# Predicted recognition of an acidic helix on a phage protein by an antibody Fv

A helical glutamate lies at the heart of the site examined here, on an HK97 gp10 family phage protein from the Bacillus cereus group. Other acidic residues lie close by, and lysines flank them. The binder was an antibody Fv, a paired VH and VL. All structures and binding outcomes below were computed, not measured, and would need experiments to confirm them.

Target sequence: MASFKFNGNAVGKAIERASKEALEDVLNDLVKASSGAAPHDEGTLEKSWSKEISKDGEGFVGTVSYAVRGENGYNYAIKMHEQQYNLGEKSLAKGGGTGMSGANYQVGSHFLTRPLHGEEAAYQKYVAKQVAKVIE

Starting binder: VH: QVQLVQSGGGVVQPGRSLKLSCLASGYDVDDGYLNWVKQRPGRGLEWIGRIRFSTGYTHYNQDFKDRFTISRDKSKNTLYLQMNSLRPEDTAVYYCARSWMGQIYDWGQGTLVTVSS VL: DIQMTQSPSTLSASVGDRVTITCKASENIDDALSWYQQKPGKAPKLLIYGASKLHTGVPSRFSGSGSGTDFTLTISSLQPDDFATYYCGQDKRLNYTFGQGTKVEVK

The predicted pose of the binder on its target:
């Protein structure tokens, strides 16, 4: 399992709702970009994602994770994420994943961390913009 | 491919009600918002409101909030516009539209509503 | 609410002309502006978003510029398919608002 978090800070009901909705948009974009960048293994890895928004003090945290577990409970997604690959034909045919900024993330290792770090500025701008819409 | 297929229009008398439908397919409907937009003959576009399909939470143009209600049915991937106490100035084409990241990307084909005595 | 004012209301042009349409917001909307094309009997179609970003599949003869309150849509060399009505719209505030439209018609 690999996991990355986004922090949103919310004050007031309208700001809280806007923060959660904007964070959901960002997490959906990250899932799309990272699953596109994930090596193809009959679709098991790239479909193993989960997302969660949780409260952390006065703010919110968005989390995306991938988990592929065998009979012994070992999370094979960690190996798939960190490992360098000689990509097979099906992985090479995927074309990667595209993020909110328009950037394309090639299929390969670090398929979650590369889109996360590449899109972080765009995601921060997006969340701030959506929250600002509810402040009249 | 995103598709927004609209239905439910027609001719009605003032004071009556009408419910419009918009069936969404070709994308994850929990991603972003679905909107209703009004276009009167020879006039520009007016945003009515939107719904977050995942949560059911709505935002309205205040000019419409008293008579119009936006809802959805997740099991049918369908967006609705309930229009009450219809007036002649409600005669228009009504569009459902998908928005994400602040932009309206995809539009349904439009539904004509005519309110006349 | 943010008022969006387009000019001109109607524009007569010939194929090959450079066409410019302006849109003015009643207050600062940064770059939160989109341009839409609509043909008779059809739904609007997104052309430009973020004031200047070309939507996928839109021909490169379309361009957008501006920020703040003053925005411009330009068609560098008008084609037969470009005779239509054009709308600007802002997404700075929750209540989306649109310009009244500019009809580009055959001269």
């Amino acid at each position: 399992m690999a996991s990355f978090k986004f922090n949103g800070n919310a004050v007031g009901k309208a700001i809280e709702r806007a923060s959660k909705e904007a964070l959901e948009d960002v997490l959906n974009d990250l899932v799309k970009a990272s699953s596109g960048a994930a090596p193809h293994d009959e679709g098991t890895l790239e479909k193993s994602w989960s997302k969660e928004i949780s409260k952390d003090g006065e703010g919110f945290v968005g989390t995306v994770s991938y988990a592929v577990r065998g009979e012994n409970g070992y999370n094979y997604a960690i190996k798939m994420h960190e490992q360098q690959y000689n990509l097979g034909e099906k992985s090479l045919a995927k074309g990667g994943g595209t993020g909110m900024s328009g950037a394309n993330y090639q299929v390969g290792s670090h398929f979650l961390t590369r889109p996360l770090h590449g899109e972080e500025a765009a995601y921060q701008k997006y969340v701030a913009k959506q929250v600002a819409k509810v402040i009249e | 491919q995103v598709q927004l297929v609209q239905s439910g229009g027609g001719v009605v008398q003032p004071g009556r009600s009408l419910k419009l439908s918009c069936l969404a397919s070709g994308y994850d409907v929990d991603d972003g918002y679905l909107n209703w937009v009004k276009q009167r003959p020879g006039r520009g576009l007016e945003w009515i409101g939107r719904i977050r399909f995942s949560t059911g939470y709505t935002h309205y143009n205040q000019d419409f909030k008293d008579r119009f209600t936006i809802s959805r049915d997740k099991s049918k991937n369908t967006l609705y516009l309930q229009m009450n106490s219809l007036r002649p100035e409600d005669t228009a084409v009504y569009y459902c539209a998908r928005s994400w990241m602040g932009q309206i990307y995809d539009w349904g084909q439009g539904t004509l509503v005519t309110v006349s005595s | 609410d943010i008022q969006m004012t387009q000019s001109p209301s109607t524009l007569s042009a010939s194929v090959g002309d450079r066409v410019t349409i302006t849109c003015k917001a009643s207050e600062n909307i940064d770059d939160a502006l989109s341009w839409y094309q609509q043909k008779p009997g059809k739904a609007p179609k997104l052309l430009i978003y973020g004031a200047s970003k070309l939507h996928t599949g839109v021909p490169s003869r379309f361009s957008g510029s501006g920020s703040g309150t003053d925005f411009t849509l330009t068609i560098s060399s008008l084609q037969p398919d470009d005779f239509a009505t054009y709308y600007c719209g802002q997404d700075k505030r929750l209540n989306y608002t649109f310009g009244q439209g500019t009809k580009v018609e055959v001269k």

Residues are numbered sequentially along each chain. The central glutamate is target Glu21, with Glu24, Asp25 and Asp29 on the same acidic stretch. In the starting model, VH Arg52 bonded to the backbone of Glu21 and formed salt bridges with Glu24 and Asp25. VH Met101 packed against target Met100 and Tyr126, while the backbone of VL Asp91 hydrogen-bonded to target Lys133. This starting binder was the first reference.

## CDR-H3 and CDR-H2 along the acidic helix

The first candidate combined VH W100D+Q103P. Trp100 had packed against target Asp29, whereas Gln103 had made no steady contact. Carrying W100D+Q103P, the binder was predicted to attach far less firmly than the reference, which was retained. No reliable arrangement emerged for the new side chains. Placing a negative charge near Asp29 may have been unfavorable, though the proline's share could not be separated.

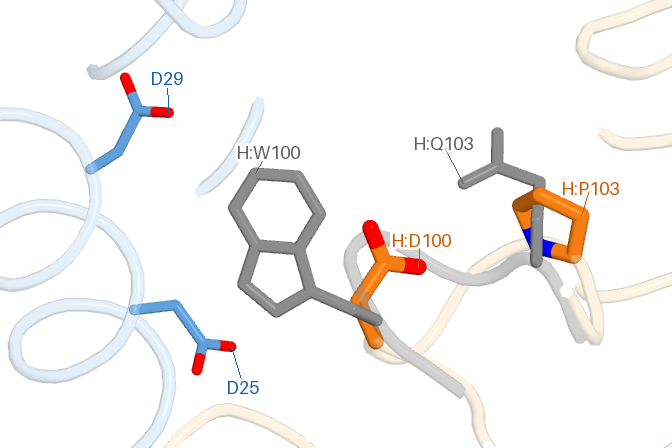
Close-up of VH W100D+Q103P laid onto the earlier pose, with old side chains gray, new ones orange, and target Asp25 and Asp29 blue. Only one of the repeated predictions is pictured each time, with dashes for its possible hydrogen bonds; a bond that most other predictions lack is treated as absent in the text.

The next candidate paired VH S54Y with VL L94Y. Ser54 had hydrogen-bonded to target Glu24; Leu94 had only grazed Lys133 and Val134. It seemed that the S54Y+L94Y variant would bind much more weakly than the reference, by prediction, so the reference stood. The replacements could not be placed with confidence. Tyrosine's bulk at the small Ser54 position is one possible cause.

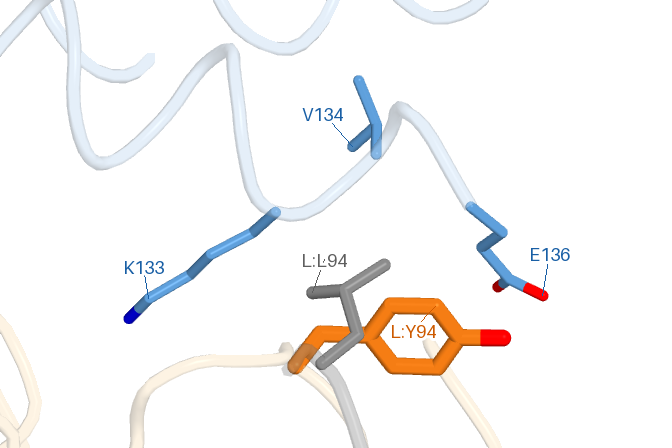
Close-up of VL L94Y laid onto the earlier pose, with target Lys133, Val134 and Glu136.

Two VH tyrosines were then exchanged in Y33K+Y57R. Tyr33 had packed on and hydrogen-bonded to target Glu21, while Tyr57 had packed on Arg17. For mutation Y33K+Y57R, the predicted binding call was weakened relative to the reference, which remained in place. Arg57 gained a salt bridge with Glu21 but lay near the like-charged Arg17. VH Arg52 also gained a salt bridge with Glu21, and VL Leu94 packed on Lys133. Lys33, however, found no steady partner, so losing Tyr33's contacts may have outweighed these gains.

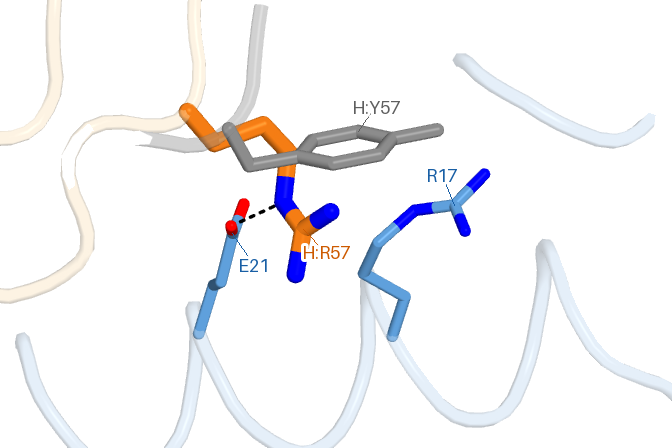
Close-up of VH Y57R, with target Arg17 and Glu21.

VH Y57V was next joined to VL A32V. Tyr57 had packed on target Arg17, and Ala32 had lightly touched Lys129. The predicted effect of Y57V+A32V on affinity was strongly detrimental, and the reference was unchanged. The model gave no dependable contacts for either valine. At position 57, valine's smaller surface may have covered Arg17 poorly.

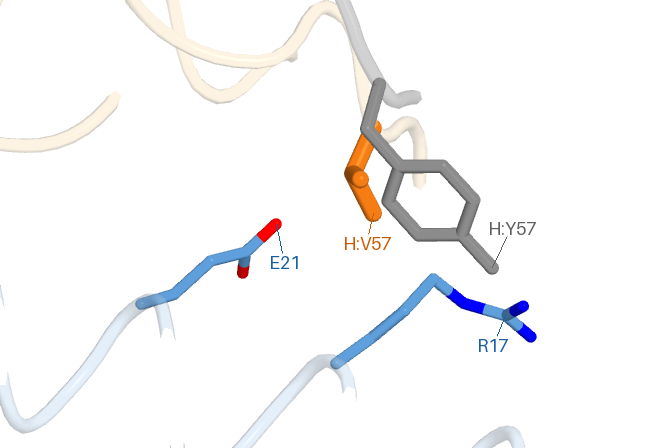
Close-up of VH Y57V laid onto the earlier pose, with target Arg17 and Glu21.

## CDR-H1, CDR-H3 and the VL edge

The following candidate carried VH Y33W and VL L94S. Tyr33 had both packed on and hydrogen-bonded to target Glu21; Leu94 had made slight contact with Lys133 and Val134. Here is what Y33W+L94S did to the binder: it lowered predicted affinity sharply, and the reference was kept. Neither new contact set was resolved reliably. Tryptophan's larger ring system may have been difficult to accommodate, but the serine could also have contributed.

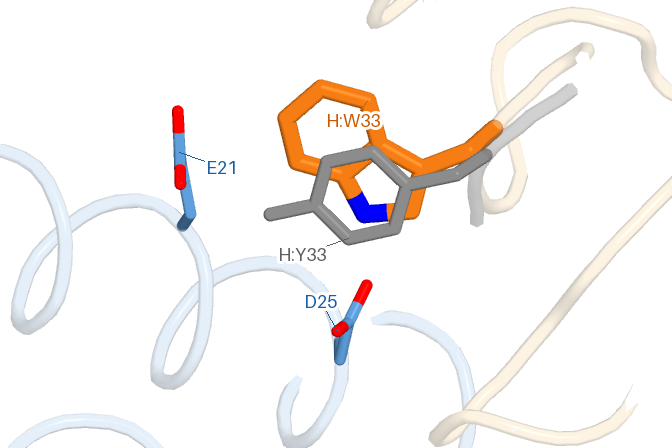
Close-up of VH Y33W, with target Glu21 and Asp25.

VH W100K was then combined with VL Y96K. Trp100 had packed on target Asp29, while Tyr96 had lacked a steady target contact. Introducing W100K+Y96K into the binder greatly lowered its predicted affinity, leaving the reference as before. The lysines had no trustworthy modelled placement. A positive charge facing Asp29 was evidently not enough in this pairing, perhaps because the aromatic surface was lost.

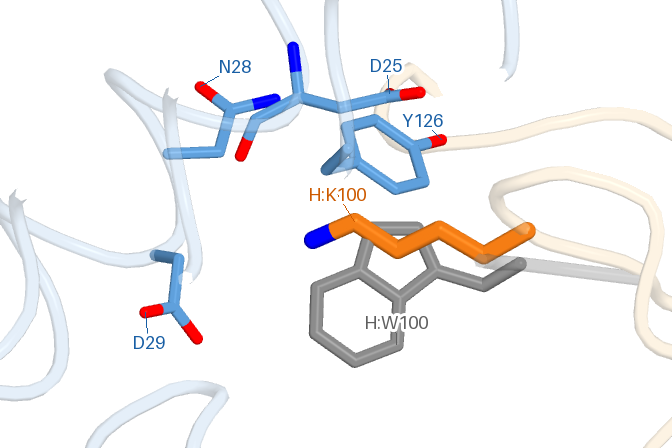
Close-up of VH W100K laid onto the earlier pose, with target Asp25, Asn28, Asp29 and Tyr126.

In VH G32A+S54P, Gly32 had lightly touched target Asp25 and Ser54 had hydrogen-bonded to Glu24. Carrying both replacements, the binder was predicted to attach less firmly, and the reference was not updated. Neither new residue made steady contact. Tyr33 shifted its packing and hydrogen bond from Glu21 to Asp25, and VH Arg50 came near the like-charged Lys133. Loss of serine's polar side chain may have contributed.

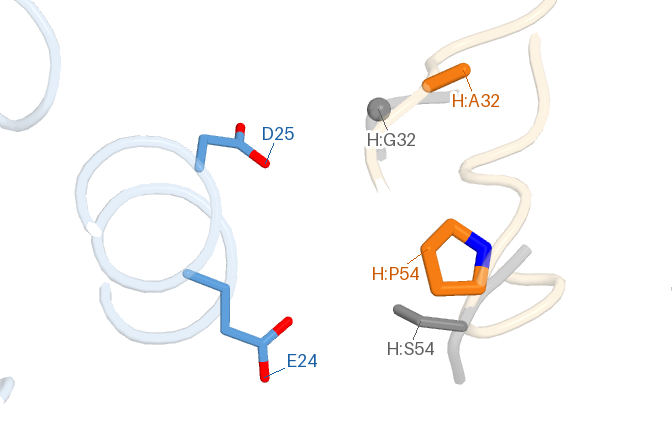
Close-up of VH S54P+G32A, with target Glu24 and Asp25.

Two VL residues changed in K92N+L94S. Lys92 had brushed target Lys133, and Leu94 had touched Lys133 and Val134. It seemed that this variant would bind less strongly than the reference, by prediction, so it was not carried forward. Asn92 hydrogen-bonded to Lys129, and VL Asp30 formed a salt bridge with the same lysine. Ser94 made no steady contact, and VH Tyr33 no longer packed on Glu21. Reduced nonpolar surface at position 94 may have mattered, but the mixed contacts do not settle the cause.

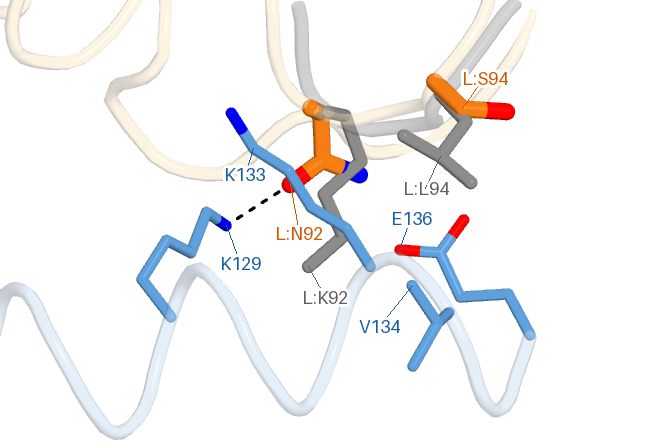
Close-up of VL K92N+L94S, with target Lys129, Lys133, Val134 and Glu136.

VH G32R+W100R placed two arginines beside the acidic helix. Gly32 had barely met target Asp25; Trp100 had packed on Asp29. For mutation G32R+W100R, the predicted binding call was severely weakened, and the reference persisted. Contacts for the arginines remained unresolved. Loss of Trp100's aromatic surface is again a possible reason, despite the added positive charge.

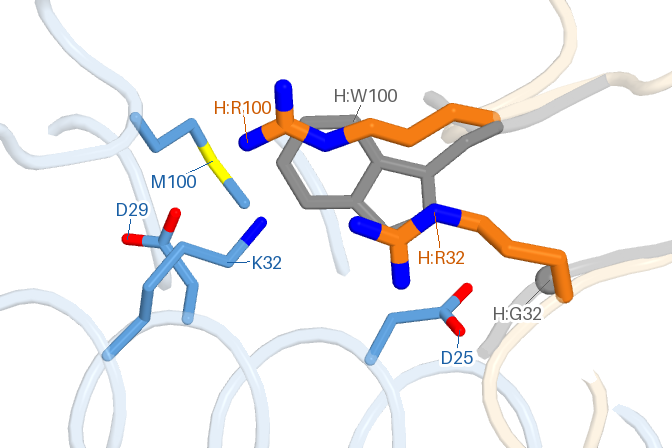
Close-up of VH W100R+G32R laid onto the earlier pose, with target Asp25, Asp29, Lys32 and Met100.

VH Y57L was paired with VL R93P. Tyr57 had packed on target Arg17, while Arg93 had lightly approached Glu136. The predicted effect of Y57L+R93P on affinity was strongly detrimental, so the reference was retained. No secure pose was available for the new residues. Removing Arg93's positive charge near Glu136 may have been costly, although Y57L was not tested separately.

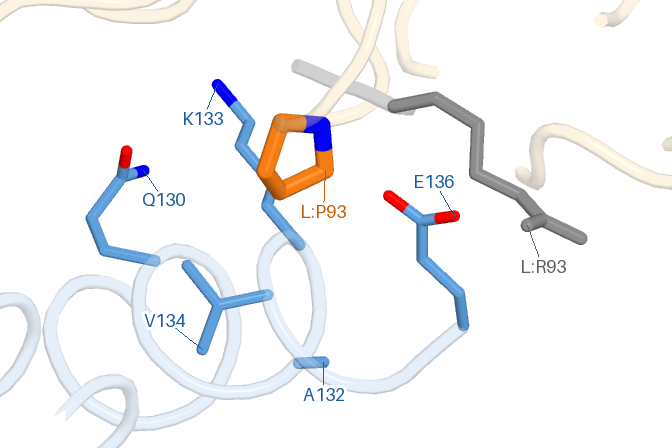
Close-up of VL R93P laid onto the earlier pose, with target Gln130, Ala132, Lys133, Val134 and Glu136.

## CDR-H2, CDR-H3 and the Lys129 side

VH Y57R returned, this time with W100H. Tyr57 had packed on target Arg17 and Trp100 on Asp29. Here is what Y57R+W100H did to the binder: it raised predicted affinity, and this candidate became the reference. Arg57 packed on Arg17 and formed a salt bridge with Glu21. His100 packed on Asn28 and Asp29 and hydrogen-bonded to Asp29. VL Asp31 gained a salt bridge with Lys125, although Tyr33's packing on Glu21 and Ser54's bond to Glu24 were lost. Histidine's combination of aromaticity and polarity may have suited Asp29.

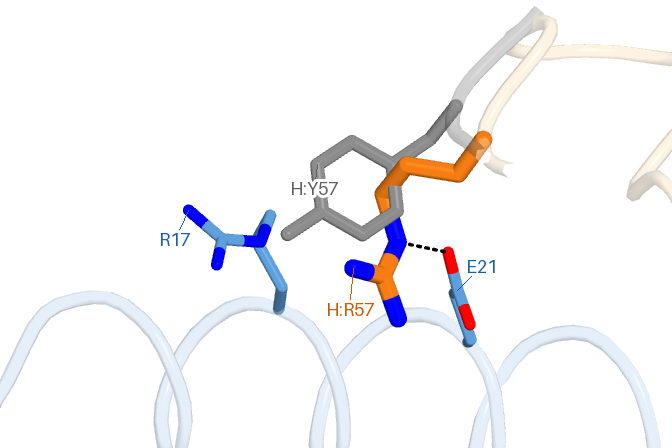
Close-up of VH Y57R, with target Arg17 and Glu21.

VH Y105E and VL A32D were added next. Tyr105 had made no steady target contact; Ala32 had only skimmed Lys129. Introducing Y105E+A32D raised the binder's predicted affinity, and both replacements were carried forward. Asp32 packed on and formed a salt bridge with Lys129, a plausible benefit of opposite charge. Glu105 remained without a steady target contact, so its contribution was unclear.

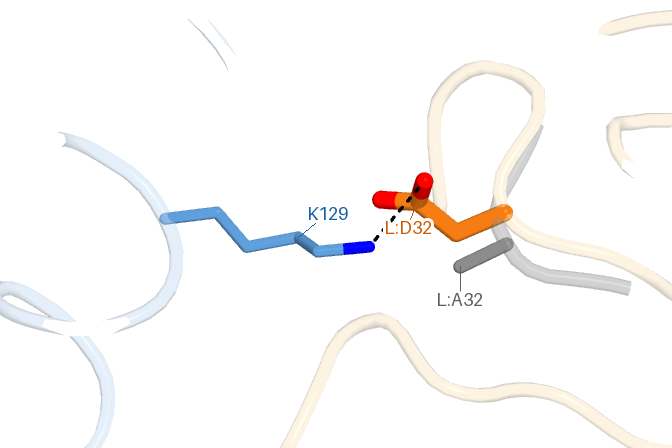
Close-up of VL A32D, with target Lys129.

VH R52H+R57Q altered two residues around target Glu21. Arg52 had bonded to its backbone, packed on it, and formed salt bridges with Glu24 and Asp25. Arg57 had packed on Arg17 and formed a salt bridge with Glu21. Carrying R52H+R57Q, the binder was predicted to attach far less firmly, and the reference stayed in place. His52 still packed on Glu21 and hydrogen-bonded to Asp25; Gln57 contacted Arg17 and Glu21. VH Ser54 and Thr55 also gained hydrogen bonds to Glu24 and Glu21, respectively. These may not have compensated for the lost arginine salt bridges.

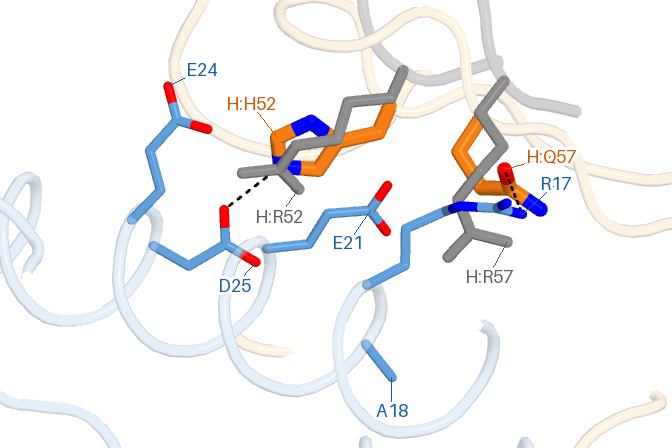
Close-up of VH R52H+R57Q, with target Arg17, Ala18, Glu21, Glu24 and Asp25.

## The Tyr126 surface and the Ser101 loop

VH G102L was combined with VL L94W. Gly102 had slightly touched target Tyr126, and Leu94 had done likewise with Lys133. It seemed that the variant would bind about as strongly as the reference, by prediction; it was not carried forward. Leu102 packed on Tyr126 and Trp94 on Lys133. Yet VH Asp31 lost its hydrogen bond to Asn28, and Tyr33 lost its own to Glu21. The added surface may have been offset by these losses.

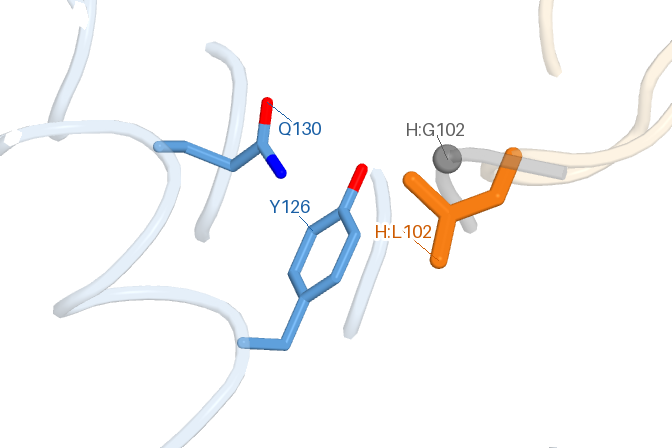
Close-up of VH G102L, with target Tyr126 and Gln130.

VH Y33K was revisited alongside VL K53I. Tyr33 had hydrogen-bonded to target Glu21, while Lys53 had packed on Ser101. For mutation Y33K+K53I, the predicted binding call was improved relative to the reference, and the pair was adopted. Lys33 formed a salt bridge with Asp25, and Ile53 retained packing on Ser101. Arg52 gained a salt bridge with Glu21, and Ser54 regained its bond to Glu24. Lys33's pairing with an acidic residue may have helped, in contrast to its earlier lack of a steady partner.

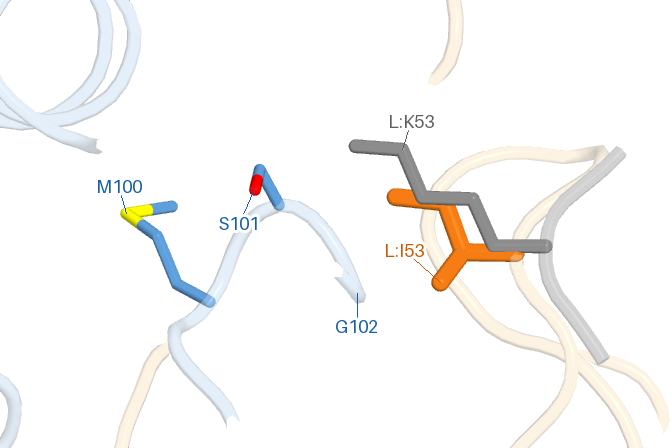
Close-up of VL K53I, with target Met100, Ser101 and Gly102.

## The overall best design and what the site favors

This last candidate was the overall best, with predicted binding far stronger than that of the starting binder.

Final binder: VH: QVQLVQSGGGVVQPGRSLKLSCLASGYDVDDGKLNWVKQRPGRGLEWIGRIRFSTGRTHYNQDFKDRFTISRDKSKNTLYLQMNSLRPEDTAVYYCARSHMGQIEDWGQGTLVTVSS VL: DIQMTQSPSTLSASVGDRVTITCKASENIDDDLSWYQQKPGKAPKLLIYGASILHTGVPSRFSGSGSGTDFTLTISSLQPDDFATYYCGQDKRLNYTFGQGTKVEVK

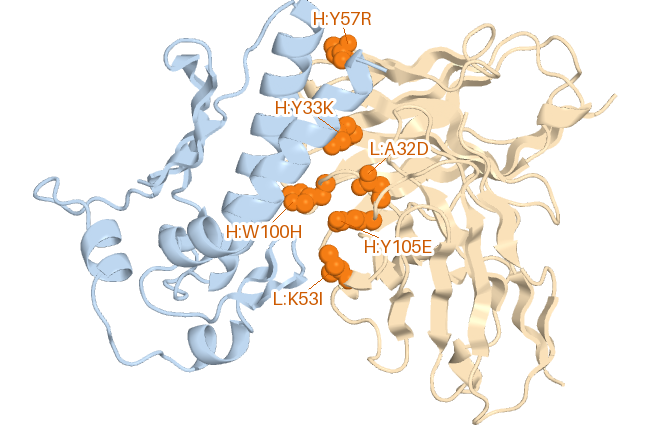
The whole final complex, with the target pale blue, the binder pale orange, and side chains that differ from the start shown as orange spheres.

The predictions favored positive VH side chains facing the acidic helix: Arg52 for Glu21, Glu24 and Asp25, Arg57 for Glu21, and Lys33 for Asp25. Context mattered, since Y33K+Y57R was unfavorable in the starting binder, yet both residues belonged to the final one. Small, polar Ser54 was best retained; its tyrosine and proline replacements fared poorly, but never alone.

At VH position 100, the predictions favored histidine, which combined packing with a hydrogen bond to Asp29. Aspartate, lysine and arginine there all accompanied large losses, each with a second replacement. Charge alone was therefore a poor guide.

Across the VL, acidic Asp31 and Asp32 suited Lys125 and Lys129, while Arg93 suited Glu136. Leu94 supplied nonpolar packing near Lys133: serine and tyrosine appeared only in weakened pairs, and tryptophan in a neutral one. Ile53 fitted beside Ser101, though its separate benefit was unresolved. The predictions advised against discarding the arginine salt bridges, placing bulk at Ser54, or trading away existing contacts merely to add surface.